# Side-chain changes in an antibody Fv designed against a fungal SAM domain

The target is a SAM domain-containing protein from the fungal family Mycenaceae, and the sequence used may represent only one domain of it. The site is largely helical and extends to the C-terminus.

Target sequence: MSSQSAARSISIAGKTIPVPVLTVEKFCTEYALGEEIQKLLEDAKFQSAGALLEVAEGDLEKAGFKLGQIAELKRALREFLAPELAK

Starting Fv: VH: QVQLQQSGAEVKKPGESLKISCKGSGYSLTGFIFGWVRQMPGKGLEWMGIIVANLDEIRYSPSFQGQVTISADKSISTAYMQWSSLKASDTAMYYCARYDLFPRKGGRPRITLVMGIWGQGTMVTVSS VL: DIQMTQSPSTLSASVGDRVTITCRASQSISSDLAWYQQKPGKAPKLLIYQASNLQSGVPSRFSGSESGTEFTLTISSLQPDDFATYYCQQSYSLPRTFGQGTKLEIK

Modelled complex:
Amino acid sequence: MSSQSAARSISIAGKTIPVPVLTVEKFCTEYALGEEIQKLLEDAKFQSAGALLEVAEGDLEKAGFKLGQIAELKRALREFLAPELAK
Amino acid sequence: QVQLQQSGAEVKKPGESLKISCKGSGYSLTGFIFGWVRQMPGKGLEWMGIIVANLDEIRYSPSFQGQVTISADKSISTAYMQWSSLKASDTAMYYCARYDLFPRKGGRPRITLVMGIWGQGTMVTVSS
Amino acid sequence: DIQMTQSPSTLSASVGDRVTITCRASQSISSDLAWYQQKPGKAPKLLIYQASNLQSGVPSRFSGSESGTEFTLTISSLQPDDFATYYCQQSYSLPRTFGQGTKLEIK
């Protein structure tokens, strides 16, 4: 294992998705997403917040996310990125 | 290895419009976070802007705000840069890049965005 | 805007030399600095992120360090493949400015 905390990737539906700056559990806790969204993310095999930036909204719908849950997820992702994008 | 495929070189006249593209290829399509960099002939690199396509978040360098439009089509994993009216001073190589996310230490989980994978560049020449 | 000043502008060196390239920020940028390598006619390649972290696949002869607002890229034993132009870039604030570049030439 490299001593660098380098991102790794995984394949979902033939796409390579970067794994892991922040785990799904920590992301959901830190950004107040709640247990239902966390379970949906885990059931869909997401392992990190970074992977969510690589997935189309339609794929989230196919994974069972509802409109309000997708809206909350986008809010959380914007908050997650805000310090970096404000720079 | 993994590369972004940019559209081909363009030769244009002042006042013409142009839209260039940047698309990930194959199963290595990753990233809805793209950046654009200009390199004028014989000059250094200039950061132009970033798009987070899944969140519809776009940020421009002040030098390029209002001069170009950055956009993306998430359904085909393609980022675009567009000019409504080209100038001779727009003659340059234009690179797109995909941002990778890396961890940053801190009390609250944080990341840093770094341009890890670059397209081959699109040369745009604007002359009378 | 944060200015990134690289020195030297051009550096002549021989294979086997230890070389250093410096980038100074006009204000504190924490460790939010990356180093890129660019060869003629090619896209830039990421070497170092967060001042000192080596990107995967980059040879271990490359390293980065920082002291205050000064950042250094070091090549411990120069190889023929290392002759290129090197750029630093800050990612502390928008716009994410690049240094002017350092051309590393064979002596």
């Amino acid at each position: 294992m490299s001593s660098q905390s380098a991102a790794r990737s995984i394949s979902i539906a033939g796409k390579t998705i970067p794994v892991p700056v922040l785990t799904v559990e920590k992301f959901c806790t830190e950004y107040a997403l709640g247990e239902e969204i966390q379970k949906l993310l885990e059931d869909a095999k997401f392992q990190s917040a970074g992977a969510l930036l690589e997935v189309a909204e339609g794929d989230l719908e196919k994974a069972g996310f509802k409109l309000g849950q997708i809206a909350e997820l986008k809010r959380a992702l914007r908050e997650f990125l805000a310090p970096e994008l404000a720079k | 290895q993994v590369q972004l495929q940019q559209s081909g070189a363009e030769v244009k006249k002042p006042g013409e419009s142009l839209k260039i593209s940047c698309k990930g290829s194959g199963y290595s399509l990753t990233g809805f976070i793209f950046g654009w960099v200009r390199q004028m002939p014989g000059k250094g690199l200039e950061w132009m802007g970033i798009i987070v396509a899944n969140l519809d978040e776009i940020r421009y360098s002040p030098s390029f705000q209002g001069q170009v439009t950055i956009s993306a089509d998430k359904s085909i994993s393609t980022a675009y840069m567009q000019w409504s009216s080209l100038k001779a001073s727009d003659t340059a190589m234009y690179y797109c890049a995909r941002y990778d996310l890396f961890p940053r230490k801190g009390g609250r989980p944080r990341i840093t965005l770094v341009m890890g994978i670059w397209g081959q560049g699109t040369m745009v020449t604007v002359s009378s | 805007d944060i200015q990134m000043t690289q020195s030297p502008s051009t550096l002549s060196a021989s294979v086997g030399d230890r070389v250093t390239i410096t980038c100074r920020a006009s204000q504190s940028i924490s460790s939010d600095l990356a180093w890129y390598q660019q060869k003629p006619g090619k896209a830039p390649k990421l070497l170092i992120y967060q001042a000192s972290n080596l990107q995967s696949g980059v040879p271990s002869r490359f390293s980065g360090s920082e002291s205050g607002t000064e950042f250094t890229l070091t090549i411990s034993s120069l190889q023929p493949d290392d002759f290129a132009t090197y750029y630093c870039q800050q990612s502390y604030s928008l716009p994410r400015t690049f240094g002017q570049g350092t051309k590393l030439e064979i002596k």

In the starting complex, the heavy-chain loops lie against target L53 and E54, the helical stretch from K74 to L85, and the loop residues V21 and L22. The light chain meets target E84 and K87. Numbering runs sequentially along each chain; antibody residues carry the prefix VH or VL, and all others belong to the target.

Nothing here is measured in a laboratory: structures and outcomes alike are computed. Each candidate is compared with the parent, the best design so far, and its changes are carried forward only if it becomes the new parent.

## 1. VL S91→D/L94→F

In CDR-L3, VL S91 grazes E84 and K87, while VL L94 packs against K87 and shares a backbone hydrogen bond with it. Predicted affinity goes down, and the parent stands. The candidate has no reliable pose, so its contacts cannot be read. An aspartate near E84 might be repelled, or the phenylalanine might not fit.

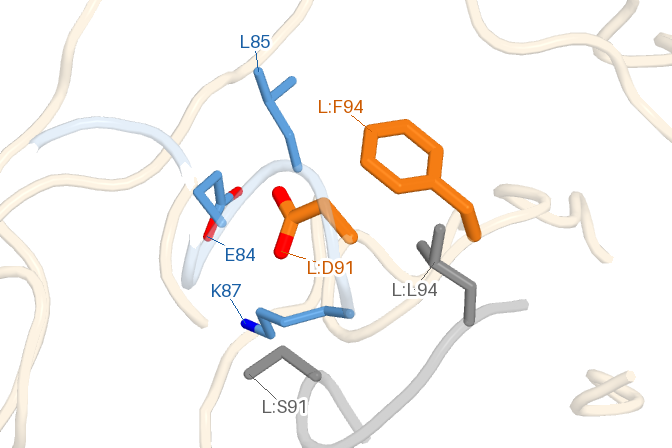
VL S91→D/L94→F near E84, L85 and K87, with old side chains gray, new ones orange and target residues blue. Throughout, dashed lines are the polar contacts of just the one model drawn; a bond that most other predictions lack is treated as absent in the text.

## 2. VL N53→L/Y92→F

VL N53, in CDR-L2, has no stable contact with the target, and VL Y92 only brushes K87. The predicted affinity of the candidate roughly equals that of the parent, which is retained. Neither new residue engages the target. The pose moves and loses the VL L94 hydrogen bond to K87 and the VL R96 salt bridge to E84; the contacts do not explain why this costs so little.

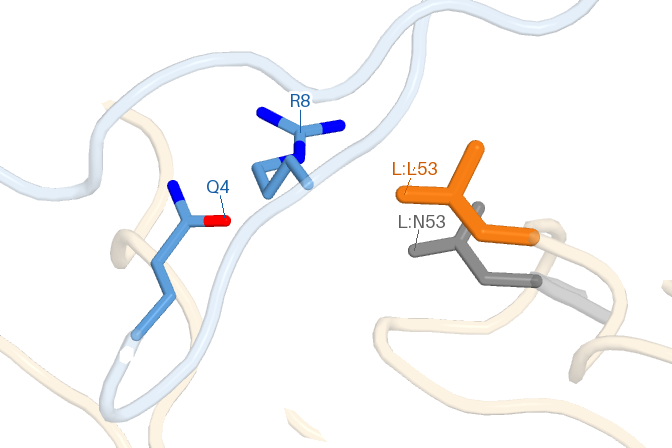
VL N53→L with target Q4 and R8.

## 3. VH N54→F/R108→P

VH N54, in CDR-H2, lies at the edge of L52, L53 and K74. VH R108, in CDR-H3, packs and hydrogen-bonds with Y31. This variant is expected to gain affinity, and it becomes the parent. In a shifted pose, VH F54 packs against E57, L60, K74 and L77, while VH P108 makes no lasting contact. Covering nonpolar surface that asparagine scarcely reached probably helps, although the proline may also contribute by stiffening its loop.

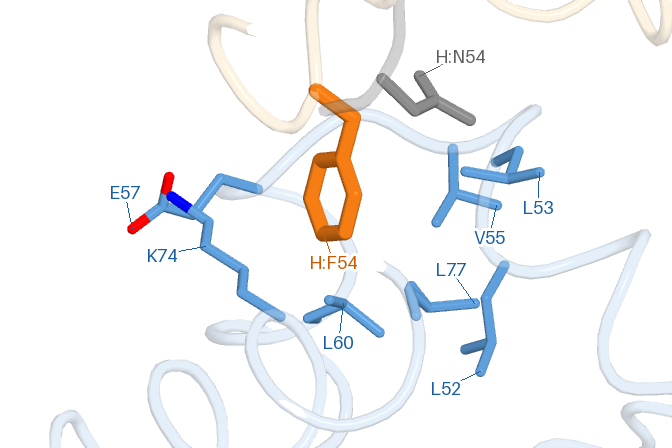
VH N54→F among target L52, L53, V55, E57, L60, K74 and L77.

## 4. VH T30→S/I111→P

VH T30, in CDR-H1, makes marginal contact with E54, and VH I111, in CDR-H3, rests on F80. Introduced into the parent, the changes produce a predicted gain in binding and are kept. VH S30 packs against A56 and hydrogen-bonds to its backbone, and VH P111 preserves the F80 contact. VH I50 now reaches L85, and VH R110 reaches P83. Either the new hydrogen bond or a more constrained CDR-H3 could account for the gain.

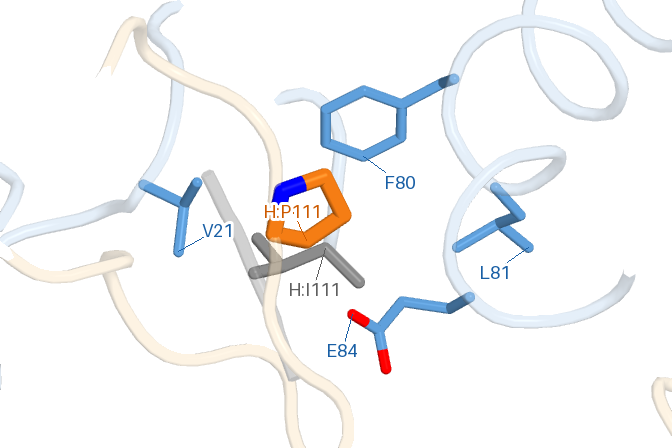
VH I111→P beside target V21, F80, L81 and E84.

## 5. VH F32→G/VL S93→R

VH F32 packs against E54 and forms a backbone hydrogen bond with L53, while VL S93 lies against K87. Modelled binding moves upward, making this the new parent. The pose adjusts: VH G32 keeps the bond to L53, and VH G31 gains a backbone bond with E54. VL R93 has no steady partner here. Removing the ring plausibly lets CDR-H1 lie closer to the target's main chain.

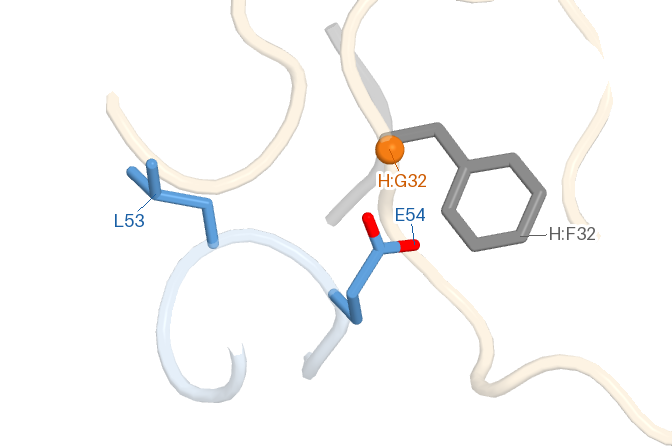
VH F32→G next to target L53 and E54.

## 6. VH L113→K/VL R96→K

Both positions address E84. VH L113 packs against it, and VL R96 both pairs with its charge and hydrogen-bonds to its backbone. Predicted affinity drops sharply, and the candidate is set aside. VH K113 gains a salt bridge to E84, but VL K96 hardly reaches it, and VH I50 leaves L85. Positive charge alone seems insufficient, perhaps because lysine lacks the reach and branched hydrogen-bonding group of arginine.

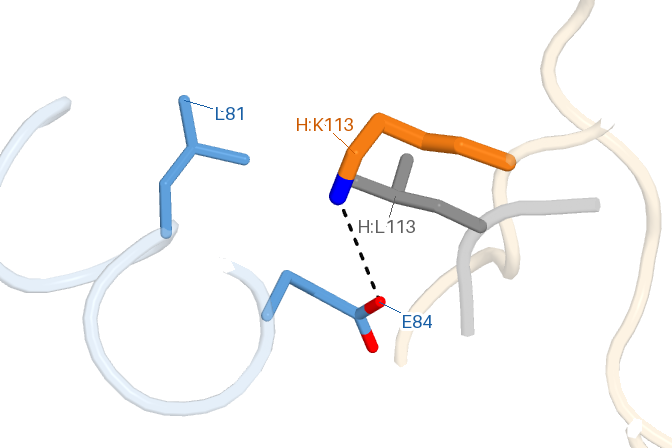
VH L113→K with target L81 and E84.

## 7. VH L29→Y/G32→F

VH L29 packs against E54 and V55, and VH G32 bonds to the L53 backbone. The computed affinity trails that of the parent, which remains in place. Both new residues keep those contacts, but the pose shifts, VH G31 loses its bond to E54 and VH I33 leaves L53. That bond appeared when the phenylalanine was removed and vanishes on its return, suggesting that bulk at VH position 32 obstructs backbone pairing.

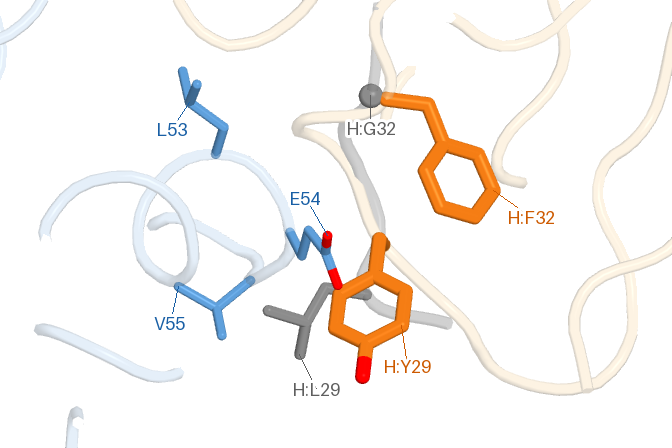
VH L29→Y/G32→F near target L53, E54 and V55, with the old binder laid onto the new pose.

## 8. VH L29→K/S30→R/VL S91→T

VH L29 lies on E54 and V55, VH S30 now shares a backbone hydrogen bond with E54, and VL S91 is at the fringe of E84. The variant is predicted to gain affinity and replaces the parent. VH R30 keeps the backbone bond, packs against A56 and forms a salt bridge with D59. VH K29 retains contact with E54, while VL T91 stays peripheral. Positive charge facing this acidic patch is the likeliest benefit, though no change is tested alone.

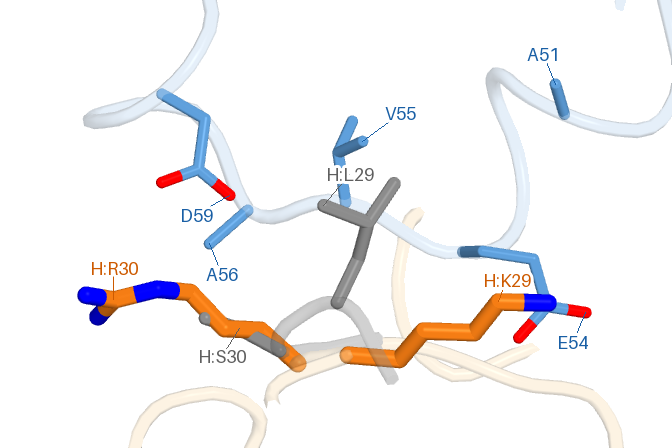
VH L29→K/S30→R with target A51, E54, V55, A56 and D59.

## 9. VH R104→K/VL S93 restored (R93→S)

VH R104, in CDR-H3, forms a salt bridge with E84, and VL R93 now packs against A86 and K87. Together, the changes produce essentially no net change in predicted binding and are not adopted. VH K104 maintains the salt bridge, so either basic residue appears to serve. VL S93 largely withdraws from the C-terminus, which may be offset by new packing of VH V52 and VH E57 against L85.

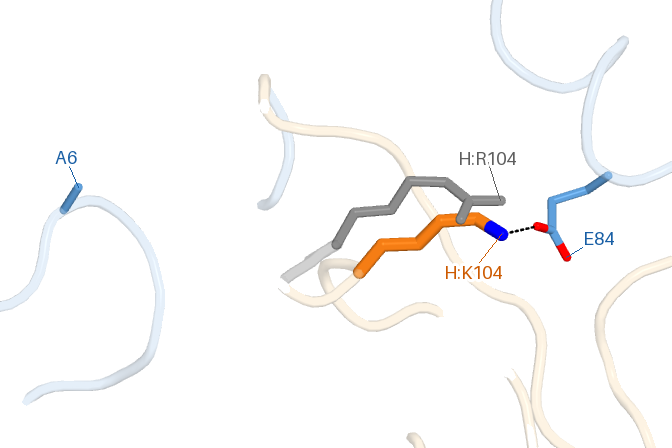
VH R104→K with target A6 and E84.

## 10. VH D100→Q/P111→Y

In CDR-H3, VH D100 forms a salt bridge with R8, and VH P111 sits on V21 and F80. Modelled binding moves downward, leaving the parent unchanged. VH Q100 has no stable contact. VH Y111 packs against L22 and F80 and hydrogen-bonds to the L22 backbone, but the pose shifts and VH F54 and VH L55 leave L53. The lost charge pair, the larger ring or both may be responsible.

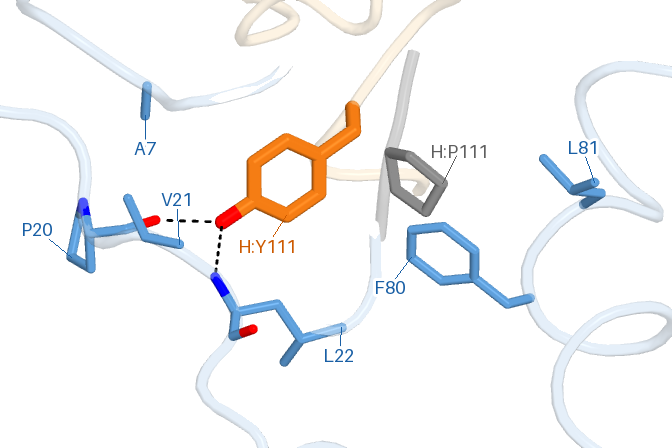
VH P111→Y among target A7, P20, V21, L22, F80 and L81.

## 11. VH R110→M/VL R96→H

VH R110 packs against P83, and VL R96 holds both the side chain and the backbone of E84. Predicted affinity is down, and neither change is kept. VH M110 still covers P83, whereas VL H96 loses its hold on the target, and VH L113 loses its backbone hydrogen bond to E84. Histidine, shorter and mostly uncharged, is the more probable cause.

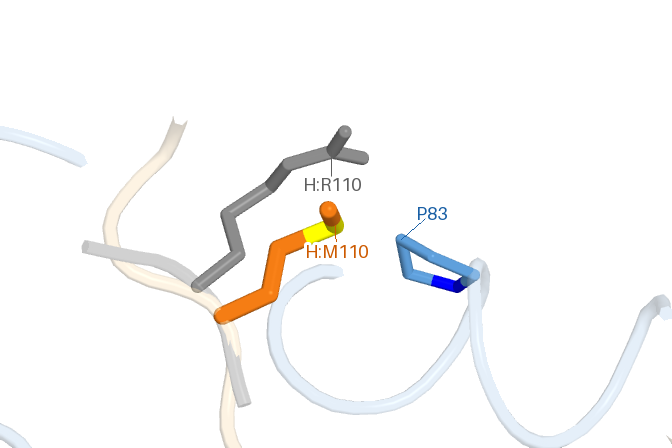
VH R110→M against target P83.

## 12. VL R93→M/L94→V

VL R93 lies along A86 and K87. VL L94 packs against L85, A86 and K87 and bonds to the A86 backbone. The expected affinity about matches that of the parent, which stays. VL M93 still touches K87, and VL V94 retains the backbone bond and the packing on L85 and K87. The target's tail appears tolerant of these side chains while the main-chain pairing persists.

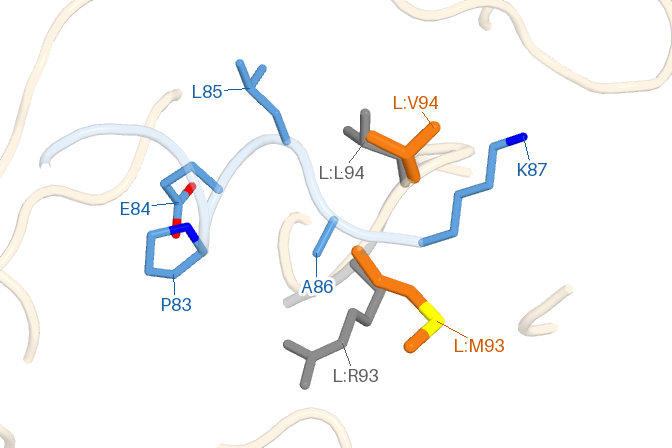
VL R93→M/L94→V beside target P83, E84, L85, A86 and K87.

## 13. VH F54→L/R98→H

VH F54 spreads across L53, V55, A56, E57, L60, K74 and L77, and VH R98, at the base of CDR-H3, forms a salt bridge with E54. The variant is expected to gain affinity and becomes the parent. VH L54 covers only A56, E57 and K74, and VH H98 hydrogen-bonds to E54. Meanwhile, VH I33 and VH L101 regain contact with L53. The smaller residues may let neighbouring loops seat better, although their own contacts do not explain the gain.

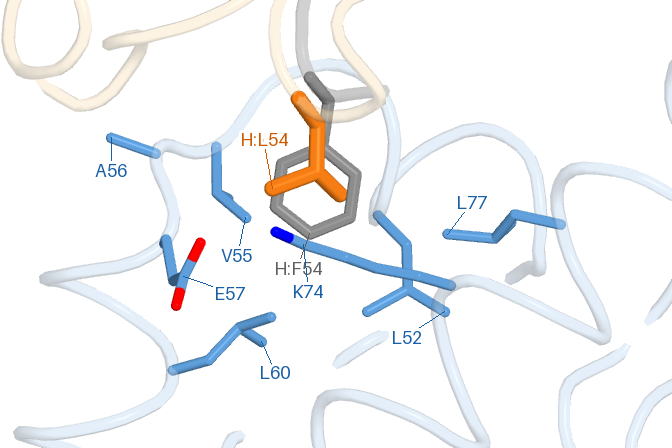
VH F54→L among target L52, V55, A56, E57, L60, K74 and L77.

## 14. VH G32→H/I33→M

VH G32 bonds to the backbone of L53, and VH I33 packs against the same residue. Introduced into the parent, these changes produce a large predicted loss in binding and are discarded. VH M33 keeps the packing, but VH H32 only skims L53 and E54. The backbone bonds made by VH positions 30, 31 and 32 all disappear, consistent with a side chain at position 32 prying the loop away.

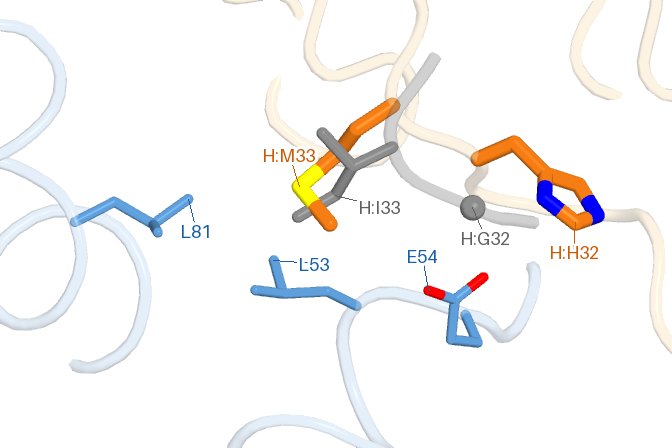
VH G32→H/I33→M near target L53, E54 and L81.

## 15. VH L113→K/VL R96→K

The changes of candidate 6 recur in the present parent, where VH L113 packs against L81 and E84 and makes a backbone hydrogen bond to E84. VL R96 grips E84 as before. Modelled binding falls steeply, and the parent is retained. Both lysines now form salt bridges with E84, yet the hydrogen bonds involving backbone and the L81 packing are gone. Charge pairing apparently cannot replace that close fit.

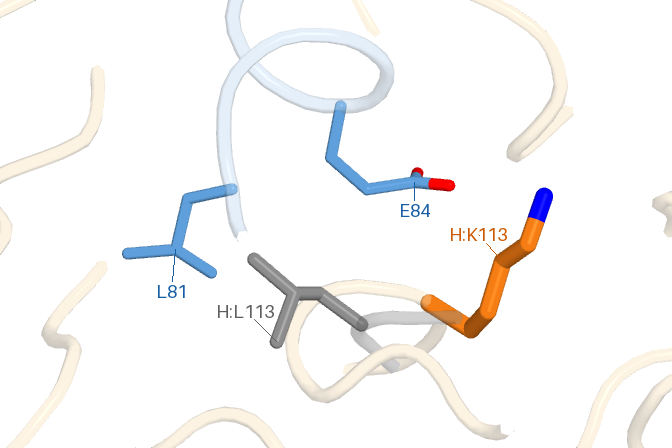
VH L113→K alongside target L81 and E84.

## 16. VH R30→M/G32→D/L55→S

VH R30 pairs with D59 and the E54 backbone, and VH G32 with the L53 backbone. VH L55 packs against K74, L77 and R78 and makes a backbone hydrogen bond to R78. Predicted affinity is far lower, and the candidate is dropped. In a rearranged pose, VH M30 lies among L52, E57, L60 and L77, VH D32 makes no steady contact, and VH S55 touches only R78. The lost salt bridge, an acid introduced near E54 and reduced nonpolar packing could each contribute.

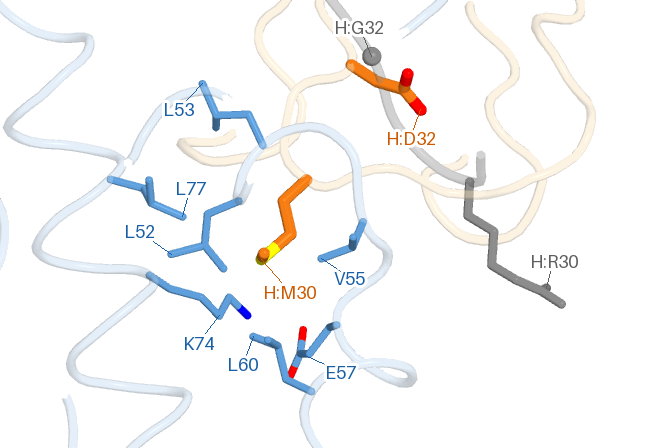
VH R30→M/G32→D with target L52, L53, V55, E57, L60, K74 and L77, the old binder laid onto the new pose.

## 17. VH L54→F/R104→Y

VH L54 packs against A56, E57 and K74, and VH R104 pairs with E84. The computed affinity falls short of that of the parent, which stands. VH F54 extends its packing to L53, L60 and L77, but VH Y104 has no stable contact. Since lysine is tolerated at VH position 104, the missing positive charge is a likely cause, though the phenylalanine may share in the loss.

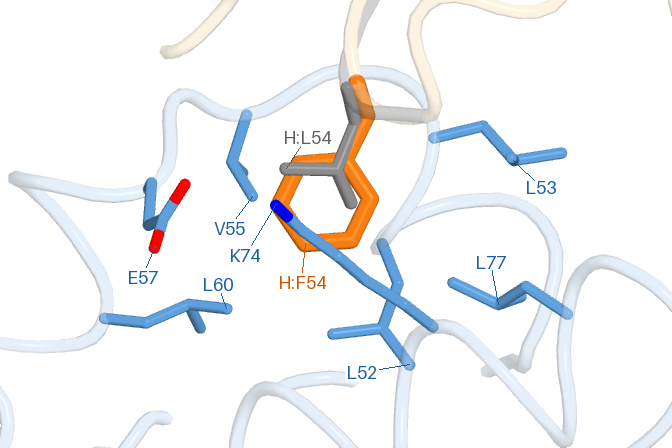
VH L54→F among target L52, L53, V55, E57, L60, K74 and L77.

## The resulting design

Candidate 13 is the best overall, with a confidently modelled interface and predicted binding far above that of the starting Fv. It carries VH L29→K/T30→R/F32→G/N54→L/R98→H/R108→P/I111→P and VL S91→T/S93→R.

Final Fv: VH: QVQLQQSGAEVKKPGESLKISCKGSGYSKRGGIFGWVRQMPGKGLEWMGIIVALLDEIRYSPSFQGQVTISADKSISTAYMQWSSLKASDTAMYYCAHYDLFPRKGGPPRPTLVMGIWGQGTMVTVSS VL: DIQMTQSPSTLSASVGDRVTITCRASQSISSDLAWYQQKPGKAPKLLIYQASNLQSGVPSRFSGSESGTEFTLTISSLQPDDFATYYCQQTYRLPRTFGQGTKLEIK

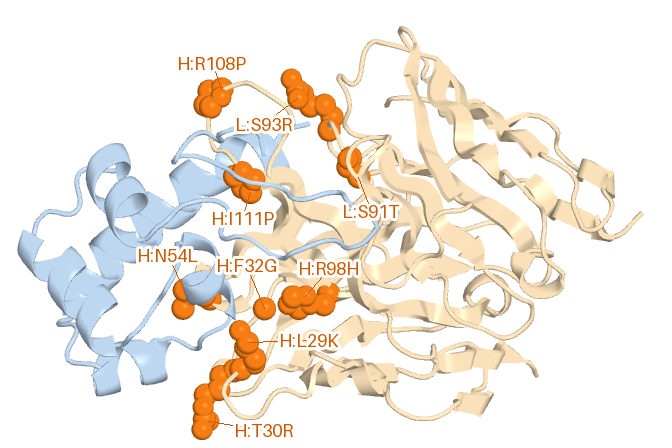
The final complex, with the target pale blue, the binder pale orange and side chains that differ from the start as orange spheres.

## What the target asks of a binder

The predictions favor a CDR-H1 that pairs backbone to backbone with L53 and E54, with glycine at VH position 32 and arginine at VH position 30 to reach D59. They also favor nonpolar coverage of the adjoining surface: leucines at VH positions 54 and 55 against A56, K74, L77 and R78, VH I33 and VH L101 on L53, and a compact proline at VH position 111 on V21 and F80. VH E57 supplies the counter-charge to R78.

Around E84, the preferred arrangement is arginine at VL position 96, leucine at VH position 113 and either arginine or lysine at VH position 104. The target's tail is more permissive, accepting several residues at VL position 93 and leucine or valine at VL position 94.

Because the changes come in combination, these assignments remain inferences. On that basis, the predictions argue against bulk or negative charge at VH position 32, replacing VL R96, removing the positive charge at VH position 104, and exchanging backbone hydrogen bonds and close packing at E84 for salt bridges alone.